# Substitutions in a minibinder against a staphylococcal NEAT domain protein

The target is a NEAT domain-containing protein from *Staphylococcus aureus*.

Target sequence: PVAKAEVKSYPSVDQSVQKAIKNPEVQDKAHNDSNSRPIDFEMKKEDGKQQFYHYASTVKPARVIFNNNKSEVELGLQTASTWMKFEIYECDKKLPVKLVSYDTAKDYAYIRFPVSNGTKEVKIVSSIELSGKERKYDNTIMKFAQPITNKASDFKNDEDYKTEKLLAPYNKAKTLERQIYELKKIQDKLPEKL

Starting minibinder: SIEELIEDFEEVLELAEEISKESPKPNPPVIRLIENLSDLMELLDERLEEYKKSGVSKEKIEKLTKKRDELKKQMKELIQKEINKLKKIKEKQ

Co-folded model of the target and the binder:
């Protein structure tokens, strides 16, 4: 007997993330896949400087999804309703980008895109709209902390990743008081009178 | 160049302020942009010190210092707004 795998239908975000998040089929949908591993990344400009907005506005870590010798990357886009355009290229080839979940409470859009075995980076061409003004970002580089391979064993599992980063206790244990303290510490580096 | 750092700082600051204005709650991207502003300010301070040592005119140094101080003030105001949002949430718990 042939078991029929359930095929998930995801809207494309090639036109607009803002448009895709209005599809009720993706709203508040579970998006984590048990056959996945965490992957850290950086966001860089073409000249190697940090791309501050793209790094600040994405969920950490991303995830690699493994499927029969193929890999996809899942990335959470924060402030999702502001993204007008979000295109991803691998070596000048435009990748199909799918929206798999929109968290309505947080305004986070989780997207997936396939990558070639061994890919170390992808290029992002995007734009956002804030207060009626569009900002375009033509040359953002998403650099993975390691090559994206098709083998889950090349990546840390969630327990090892959490232990190394202390991510879950660190993030979950961050009280409002700790967040205030950290912001105050940054503020105190800025002298009142200069 | 120091002008490029100032431009980067102003872009990040404007983005953070626009996002912050639209949200009455603390916003993780805004908080991360504040961390980026802190890093950019450190670079700006370093570059200004390099300019002082390299013999750039006193007039230019004073102008750049004044601009840097304006940016620090704006950054402090943004941080205070986010702190206030966090305090309001804490008070309601």
């Amino acid at each position: 007997p042939v078991a029929k795998a359930e095929v998930k239908s995801y809207p494309s975000v090639d036109q607009s993330v803002q448009k895709a998040i209005k599809n009720p089929e993706v709203q508040d949908k579970a998006h984590n896949d048990s056959n996945s591993r965490p992957i850290d990344f950086e966001m860089k400009k073409e000249d190697g400087k940090q791309q501050f907005y793209h790094y600040a506005s994405t969920v950490k870590p991303a995830r690699v999804i493994f499927n029969n010798n193929k890999s996809e990357v899942e990335l959470g886009l924060q402030t999702a309703s502001t993204w007008m355009k979000f295109e991803i290229y691998e070596c000048d080839k435009k990748l199909p980008v799918k929206l798999v979940s929109y968290d309505t409470a947080k305004d986070y859009a989780y997207i997936r895109f396939p990558v070639s075995n061994g890919t170390k980076e992808v290029k992002i061409v995007s734009s956002i709209e804030l207060s009626g003004k569009e900002r375009k970002y033509d040359n953002t580089i998403m650099k993975f902390a390691q090559p994206i391979t098709n083998k889950a064993s090349d990546f840390k599992n969630d327990e090892d990743y959490k232990t190394e980063k202390l991510l879950a206790p660190y993030n979950k244990a961050k009280t409002l008081e700790r967040q205030i303290y950290e912001l105050k510490k940054i503020q105190d580096k800025l002298p009142e009178k200069l | 160049s120091i002008e490029e750092l100032i431009e980067d700082f102003e872009e990040v600051l404007e983005l953070a302020e626009e996002i912050s204005k639209e949200s009455p709650k603390p916003n993780p991207p805004v908080i991360r942009l504040i961390e980026n502003l802190s890093d950019l300010m450190e670079l700006l301070d370093e570059r200004l010190e390099e300019y002082k040592k390299s013999g750039v005119s006193k007039e230019k140094i004073e102008k750049l210092t004044k601009k840097r101080d304006e940016l620090k003030k704006q950054m402090k105001e943004l941080i205070q707004k986010e702190i206030n949002k966090l305090k309001k949430i804490k008070e309601k718990q």

All structures and binding outcomes here are computed predictions, without experimental support.

## Contacts along the three binder helices

In the first trial, grafting L15E onto the starting design is predicted to loosen its grip on the target. L15, in the binder's first helix, rests against target Y53 and R135. Glutamate could in principle pair with the arginine, but the variant cannot be placed reliably. A likely cost is the introduction of charge where a nonpolar side chain covered an aromatic ring.

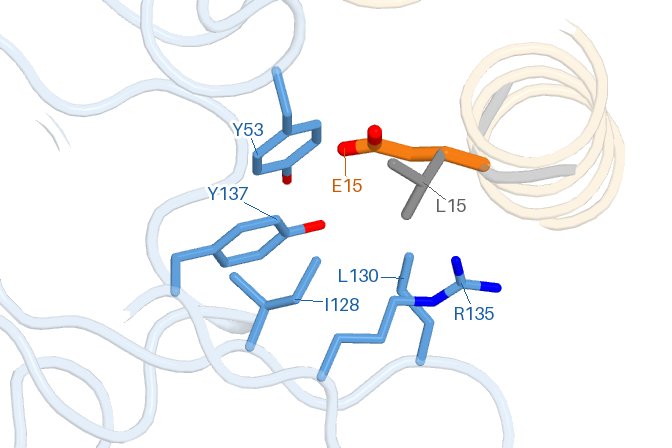
L15E laid onto the earlier pose near target Y53, L130 and R135, with the old side chain gray, the new one orange and target residues blue. Each close-up shows one of several predicted models, with close polar atoms joined by dashes; the text counts only contacts that most of the models share.

The variant with E18Y, I79F and I89F is expected to be far less able to bind. Binder E18 lies against target L130 and forms a salt bridge with R135, while in the third helix I79 meets target L183, I186 and Q187, and I89 meets target L176. Aromatic rings may crowd these sites, but no dependable structure emerges to show which is responsible.

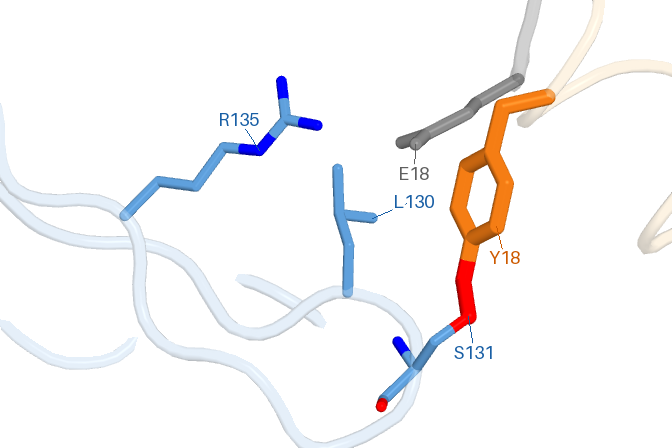
E18Y beside target L130, S131 and R135.

The binder is next altered by D69F, K76N, I79N and I83Y, and its predicted grip weakens. These third-helix positions follow the target from L183 to L194, with binder K76 hydrogen bonding to target Q187 and L190 and pairing with E192. The new arrangement is uncertain, although short, polar asparagine would plausibly supply neither the reach of lysine nor the nonpolar surface of isoleucine.

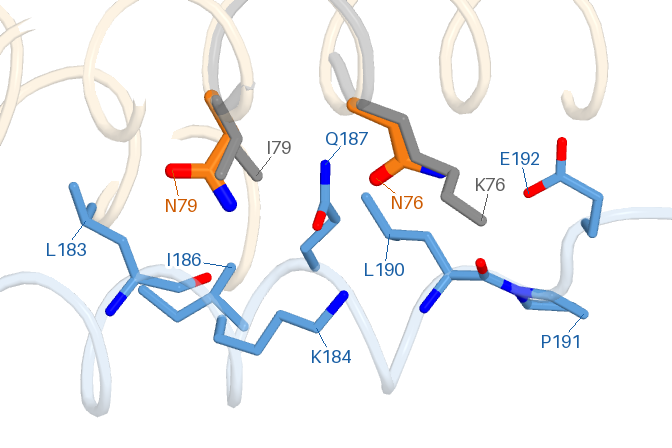
K76N and I79N laid onto the earlier pose, with target L183, Q187, L190 and E192.

Introducing R68M, M75L, E82N and I83V into the same helix also loosens the modelled grip. Binder R68 has no stable partner and E82 only grazes target L183, whereas M75 covers target L190 and I83 covers target L183 and K184. Disturbed packing at the latter positions is a reasonable suspicion, but the variant's contacts are unresolved.

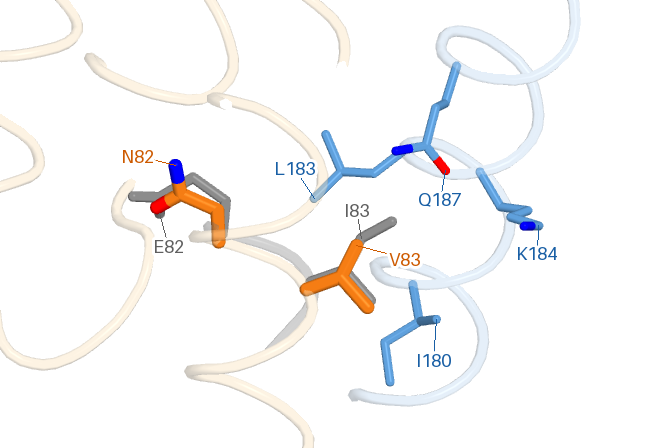
I83V and E82N laid onto the earlier pose, near target I180, L183, K184 and Q187.

Together, D8E, R32K, N36K and K90L are predicted to leave the binder less able to bind. In the second helix, R32 hydrogen bonds to target Q78 and the backbone of A56 and T58, and N36 rests on target F52. Binder D8 and K90 form salt bridges with target K45 and E177, respectively. Several polar interactions are thus at risk, and without a trustworthy pose their effects cannot be separated. The starting design remains the running best.

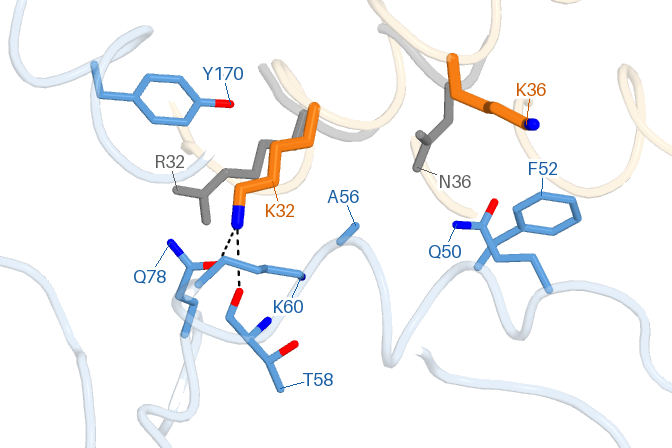
R32K and N36K among target F52, A56, T58, K60 and Q78.

## Around target T79 and I180

The binder is altered by E4F, I19L and E22Q, and its computed grip tightens greatly. L19 keeps the isoleucine's contacts with target Y53 and L130 and also reaches T79. F4 gives up a salt bridge with target K49 and finds no steady replacement, while Q22 only brushes target T82 and L130. Leucine's different branching may fit this patch better, although its contribution is not isolated. All three substitutions are carried forward.

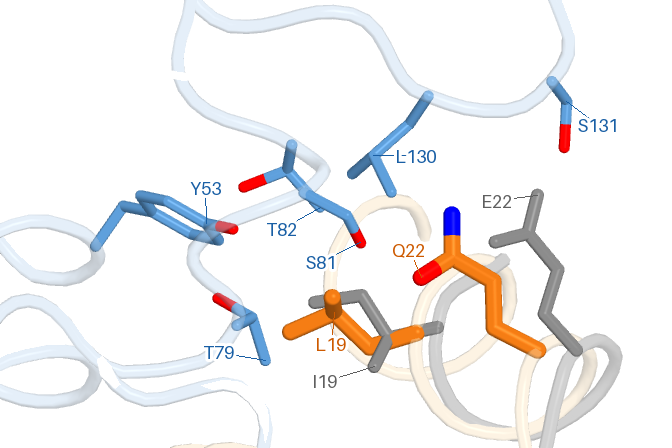
I19L and E22Q with target Y53, T79, T82 and L130.

Grafting P26N onto this running best improves its predicted grip, and the substitution is kept. P26, near the start of the second helix, has no lasting target contact, but asparagine settles against target T79. Neighbouring binder K25 gains contact with target A105 and a hydrogen bond to the T104 backbone, suggesting that removing proline's constraint lets this segment fit more closely. Farther away, binder D8 gains a salt bridge with target K49, and K76 loses its backbone hydrogen bond to target Q187.

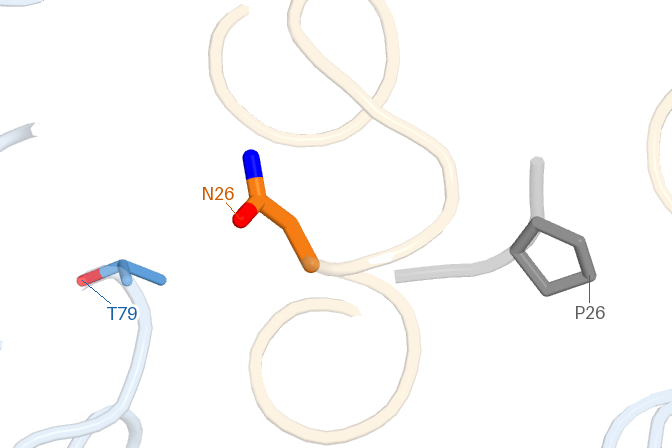
P26N beside target T79, with the old binder laid onto the new pose.

The K87F variant is expected to bind about as well as the running best and is not retained. Either side chain rests on target I180. Phenylalanine removes a positive charge near target K184 but finds no further partner, which suggests that this repulsion costs little.

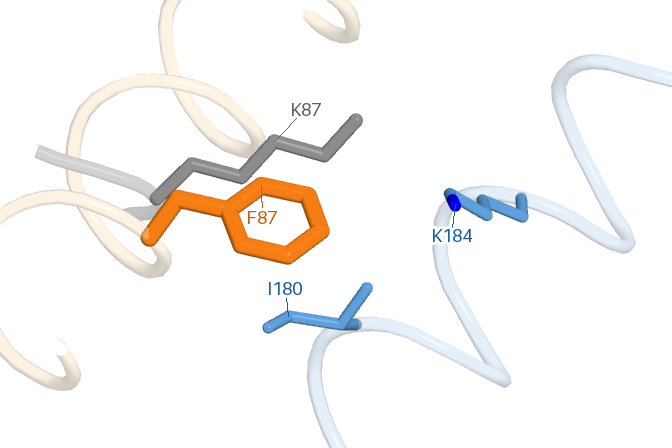
K87F beside target I180 and K184.

## Target R135 and the helix bearing L183

With L15D, R32Q and K87M, the binder's modelled grip becomes far looser. D15 still touches target Y53, pairs with R135 and hydrogen bonds to Y137, but binder E18 loses its own bridge to that arginine. Q32 retains contact with target A56 without arginine's hydrogen bonds, and M87 stays on target I180. The new polar contacts may not repay the cost of stripping water from aspartate, in keeping with L15E, although the other substitutions could contribute.

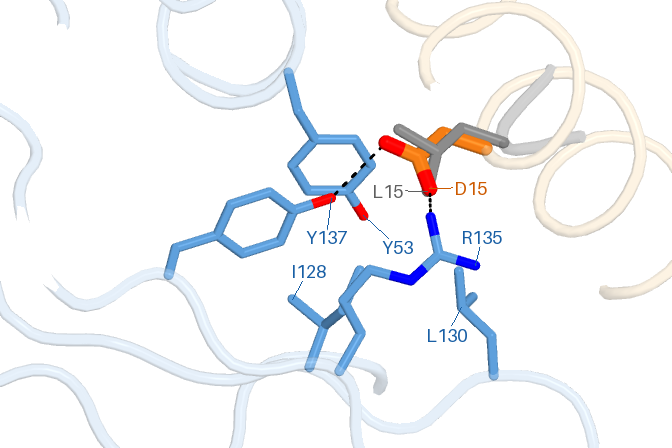
L15D among target Y53, L130, R135 and Y137.

Adding E14R, I31L, D45N and D69F to the running best leaves its predicted grip about the same, and none is adopted. R14 replaces a salt bridge to target R135 with a like charge, while L31 adds target E182 to its contacts with Q179 and L183. N45 has no steady partner, and F69 only skims target E192 and L194. Gains and losses may cancel, or each may be small.

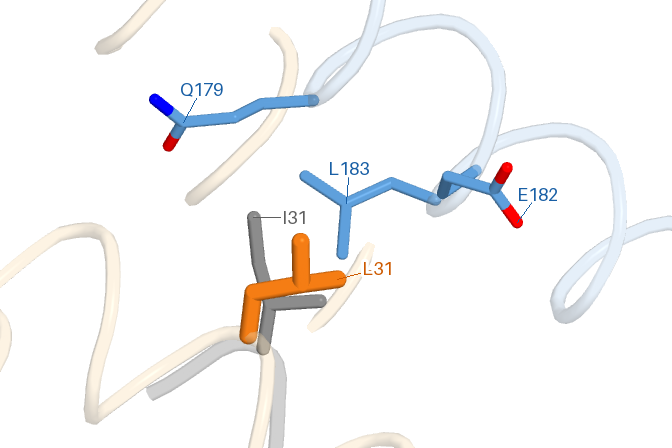
I31L against target Q179, E182 and L183.

E82R alone is predicted to leave the binder less able to bind. Both side chains lie against target L183, so the local contact does not explain the result. The accompanying changes are distant: among them, binder E18 trades its bridge with target R135 for a hydrogen bond to S131, and binder L19 and K25 lose contact with target L130 and K106, respectively.

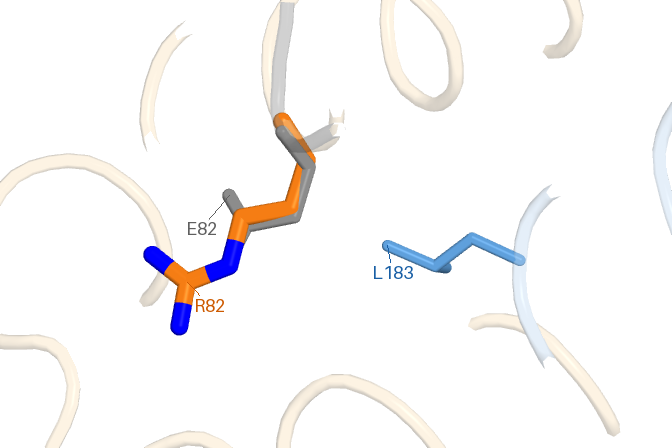
E82R beside target L183.

The binder is altered by R32K, I34M and I79L, with little change in computed grip, so the running best stands. K32 lies against target Y55 and A56 but lacks arginine's hydrogen bonds. M34 loses target I186 just as L79 gains it, possibly a compensation. In this combination, at least, the R32 hydrogen bonds appear dispensable.

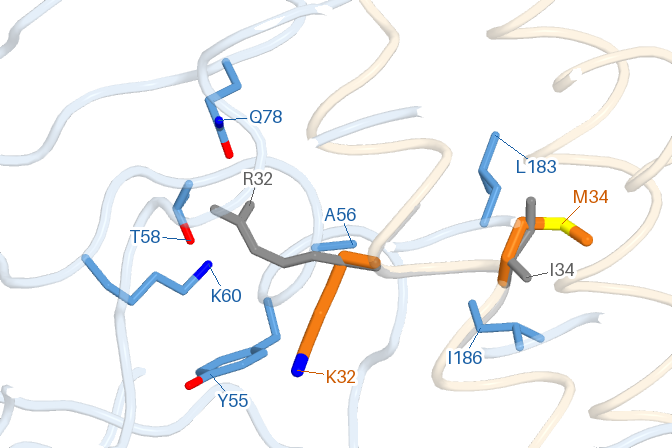
R32K and I34M with target Y55, A56, Q78, L183 and I186.

## The surface around target Y53, Q78 and L130

Grafting E18K, Q22I, N27Q and I34F onto the running best sharply loosens its predicted grip. Lysine reverses the charge facing target R135, and phenylalanine adds bulk where binder I34 meets target L183 and I186. Binder Q22 and N27 make only glancing contacts beforehand. Repulsion and crowding are both plausible, but the variant has no reliable placement to distinguish them.

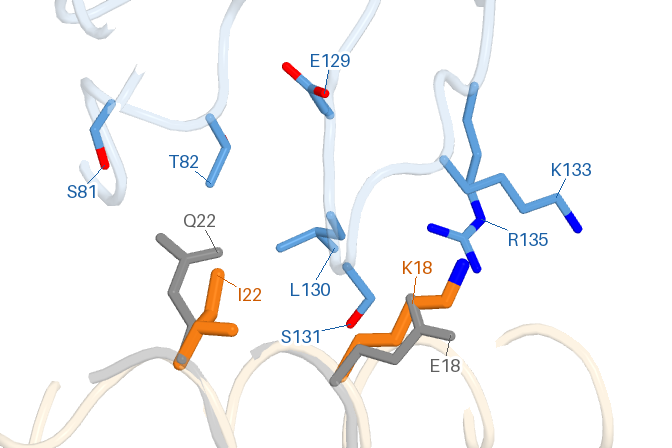
Q22I and E18K laid onto the earlier pose, near target T82, L130 and R135.

The variant carrying F4E, L19I, P29N and R32K is expected to be much less able to bind, and its pose is uncertain. It reverses two substitutions from the earlier large gain and removes the proline that sits against target S57, Q78 and T79. Since R32K is tolerated in another combination, poorer packing around target T79 is a reasonable, unproven explanation.

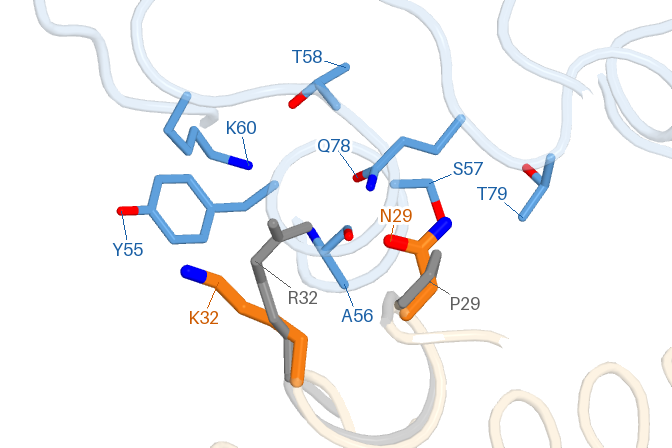
R32K and P29N laid onto the earlier pose, near target A56, S57, Q78 and T79.

When the binder is altered by L15V, its modelled grip stays about as it was, and leucine is retained. Valine preserves the contacts with target Y53 and R135 despite being shorter. Set beside the glutamate and aspartate variants, this suggests that nonpolar character matters more here than exact size.

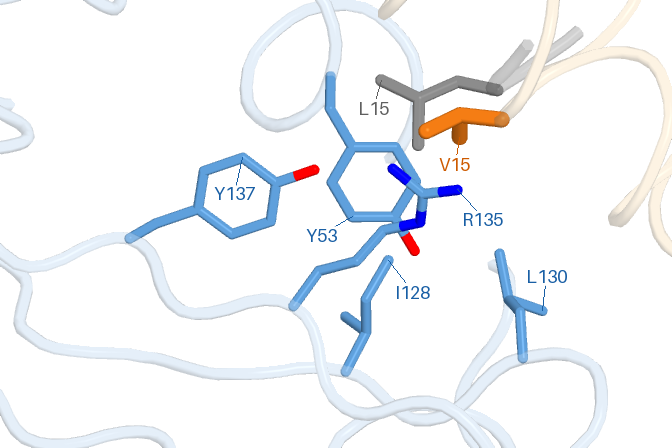
L15V among target Y53, L130, R135 and Y137.

Introducing R32Y, Q80L and I89W greatly weakens the predicted grip. Y32 leaves arginine's hydrogen-bonding site for target K174, L80 cannot keep glutamine's hydrogen bond to target Q187, and W89 remains on target L176. Binder E18 and K25 also lose their links to target R135 and T104. The accumulated loss of polar contacts may matter more than any one of them.

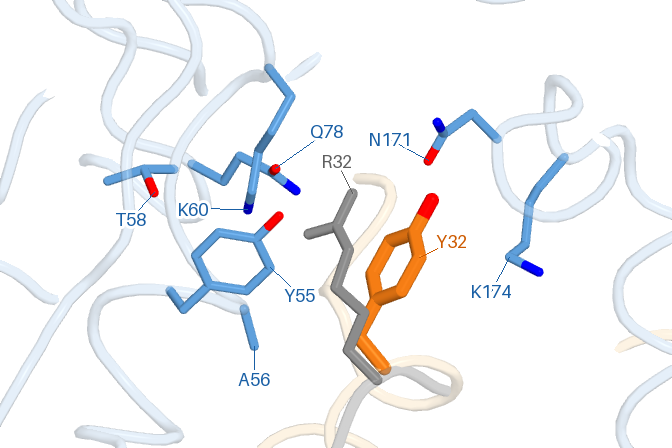
R32Y with target A56, T58, Q78 and K174.

## The target segment from Y102 to D107

The variant with E17K, E18L, K25R and K72R is predicted to be better able to bind, and it becomes the running best. R25 keeps lysine's contacts with target T104 through D107, adding a hydrogen bond to Y102 and a salt bridge with D107. Its broad guanidinium group can serve several partners at once, a plausible source of the gain, though not an isolated one. L18 stays against target L130 without the bridge to R135, which is therefore not essential. K17 has no stable target contact, and R72 remains on target P191.

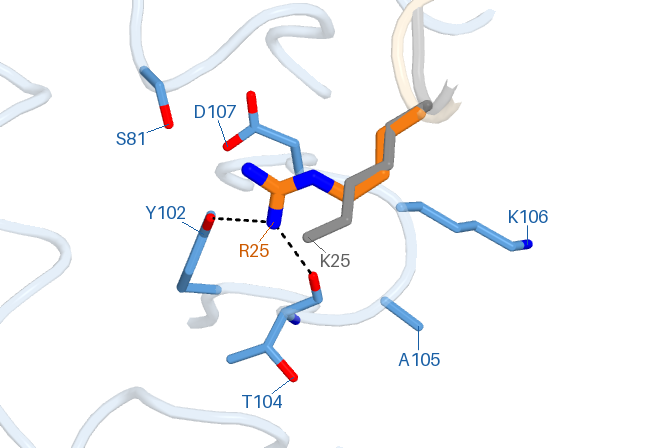
K25R with target Y102, T104, A105, K106 and D107.

The binder is then altered by R25K, R32K, L33Q and N36A, and its computed grip becomes far looser. Neither lysine holds a steady target contact. Q33 hydrogen bonds to the target A56 backbone but leaves F52, which binder A36 now only grazes. The whole binder shifts: E11 engages target R135 and Y137, while L15, L18 and L19 lose target R135, L130 and Y53, respectively. Weakening polar anchors and nonpolar packing together probably unseats it.

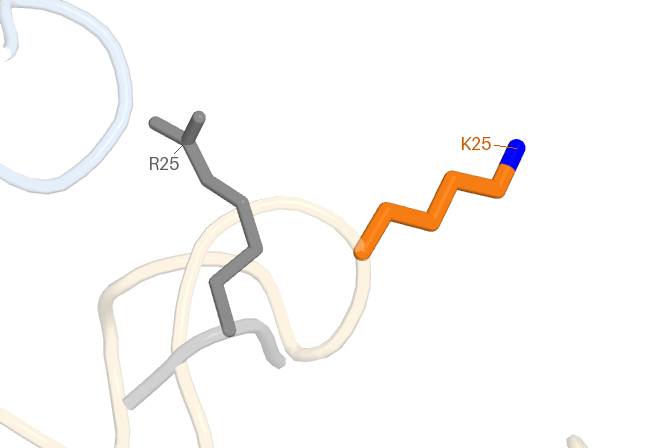
R25K with the old binder laid onto the new pose and no target residue near enough to draw.

## What the target asks of a binder

The overall best design carries E4F, E17K, E18L, I19L, E22Q, K25R, P26N and K72R. Its interface is modelled with confidence, and it is predicted to bind far better than the starting design.

Final sequence: SIEFLIEDFEEVLELAKLLSKQSPRNNPPVIRLIENLSDLMELLDERLEEYKKSGVSKEKIEKLTKKRDELRKQMKELIQKEINKLKKIKEKQ

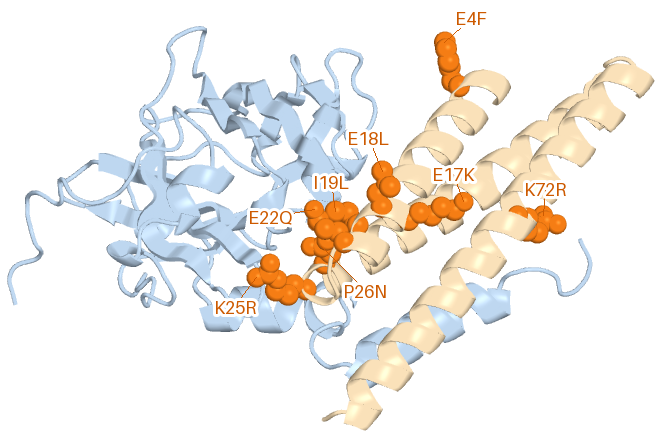
The final complex, with the target pale blue, the binder pale orange and side chains that differ from the start as orange spheres.

The predictions favor aliphatic side chains at binder positions 15, 18 and 19, covering target Y53, T79 and L130, with leucine or valine serving at 15. In the second helix they favor asparagine over proline at 26, and arginine at 25, facing target Y102 and D107, as part of a combination. Binder P29, R32, L33 and N36 maintain contact with the surface around target F52, A56 and Q78, although lysine at 32 is tolerated in one setting. Along target L176 to L190, the favored design keeps nonpolar I31, I34, M75, I79, I83, L86 and I89, supported by polar contacts from K76, Q80 and K90.

The clearest choices to avoid are an acidic residue at binder position 15 and arginine at 82. With less certainty about individual causes, the predictions also disfavor combinations that put aromatic rings in place of the interface isoleucines, or that remove several polar anchors at once.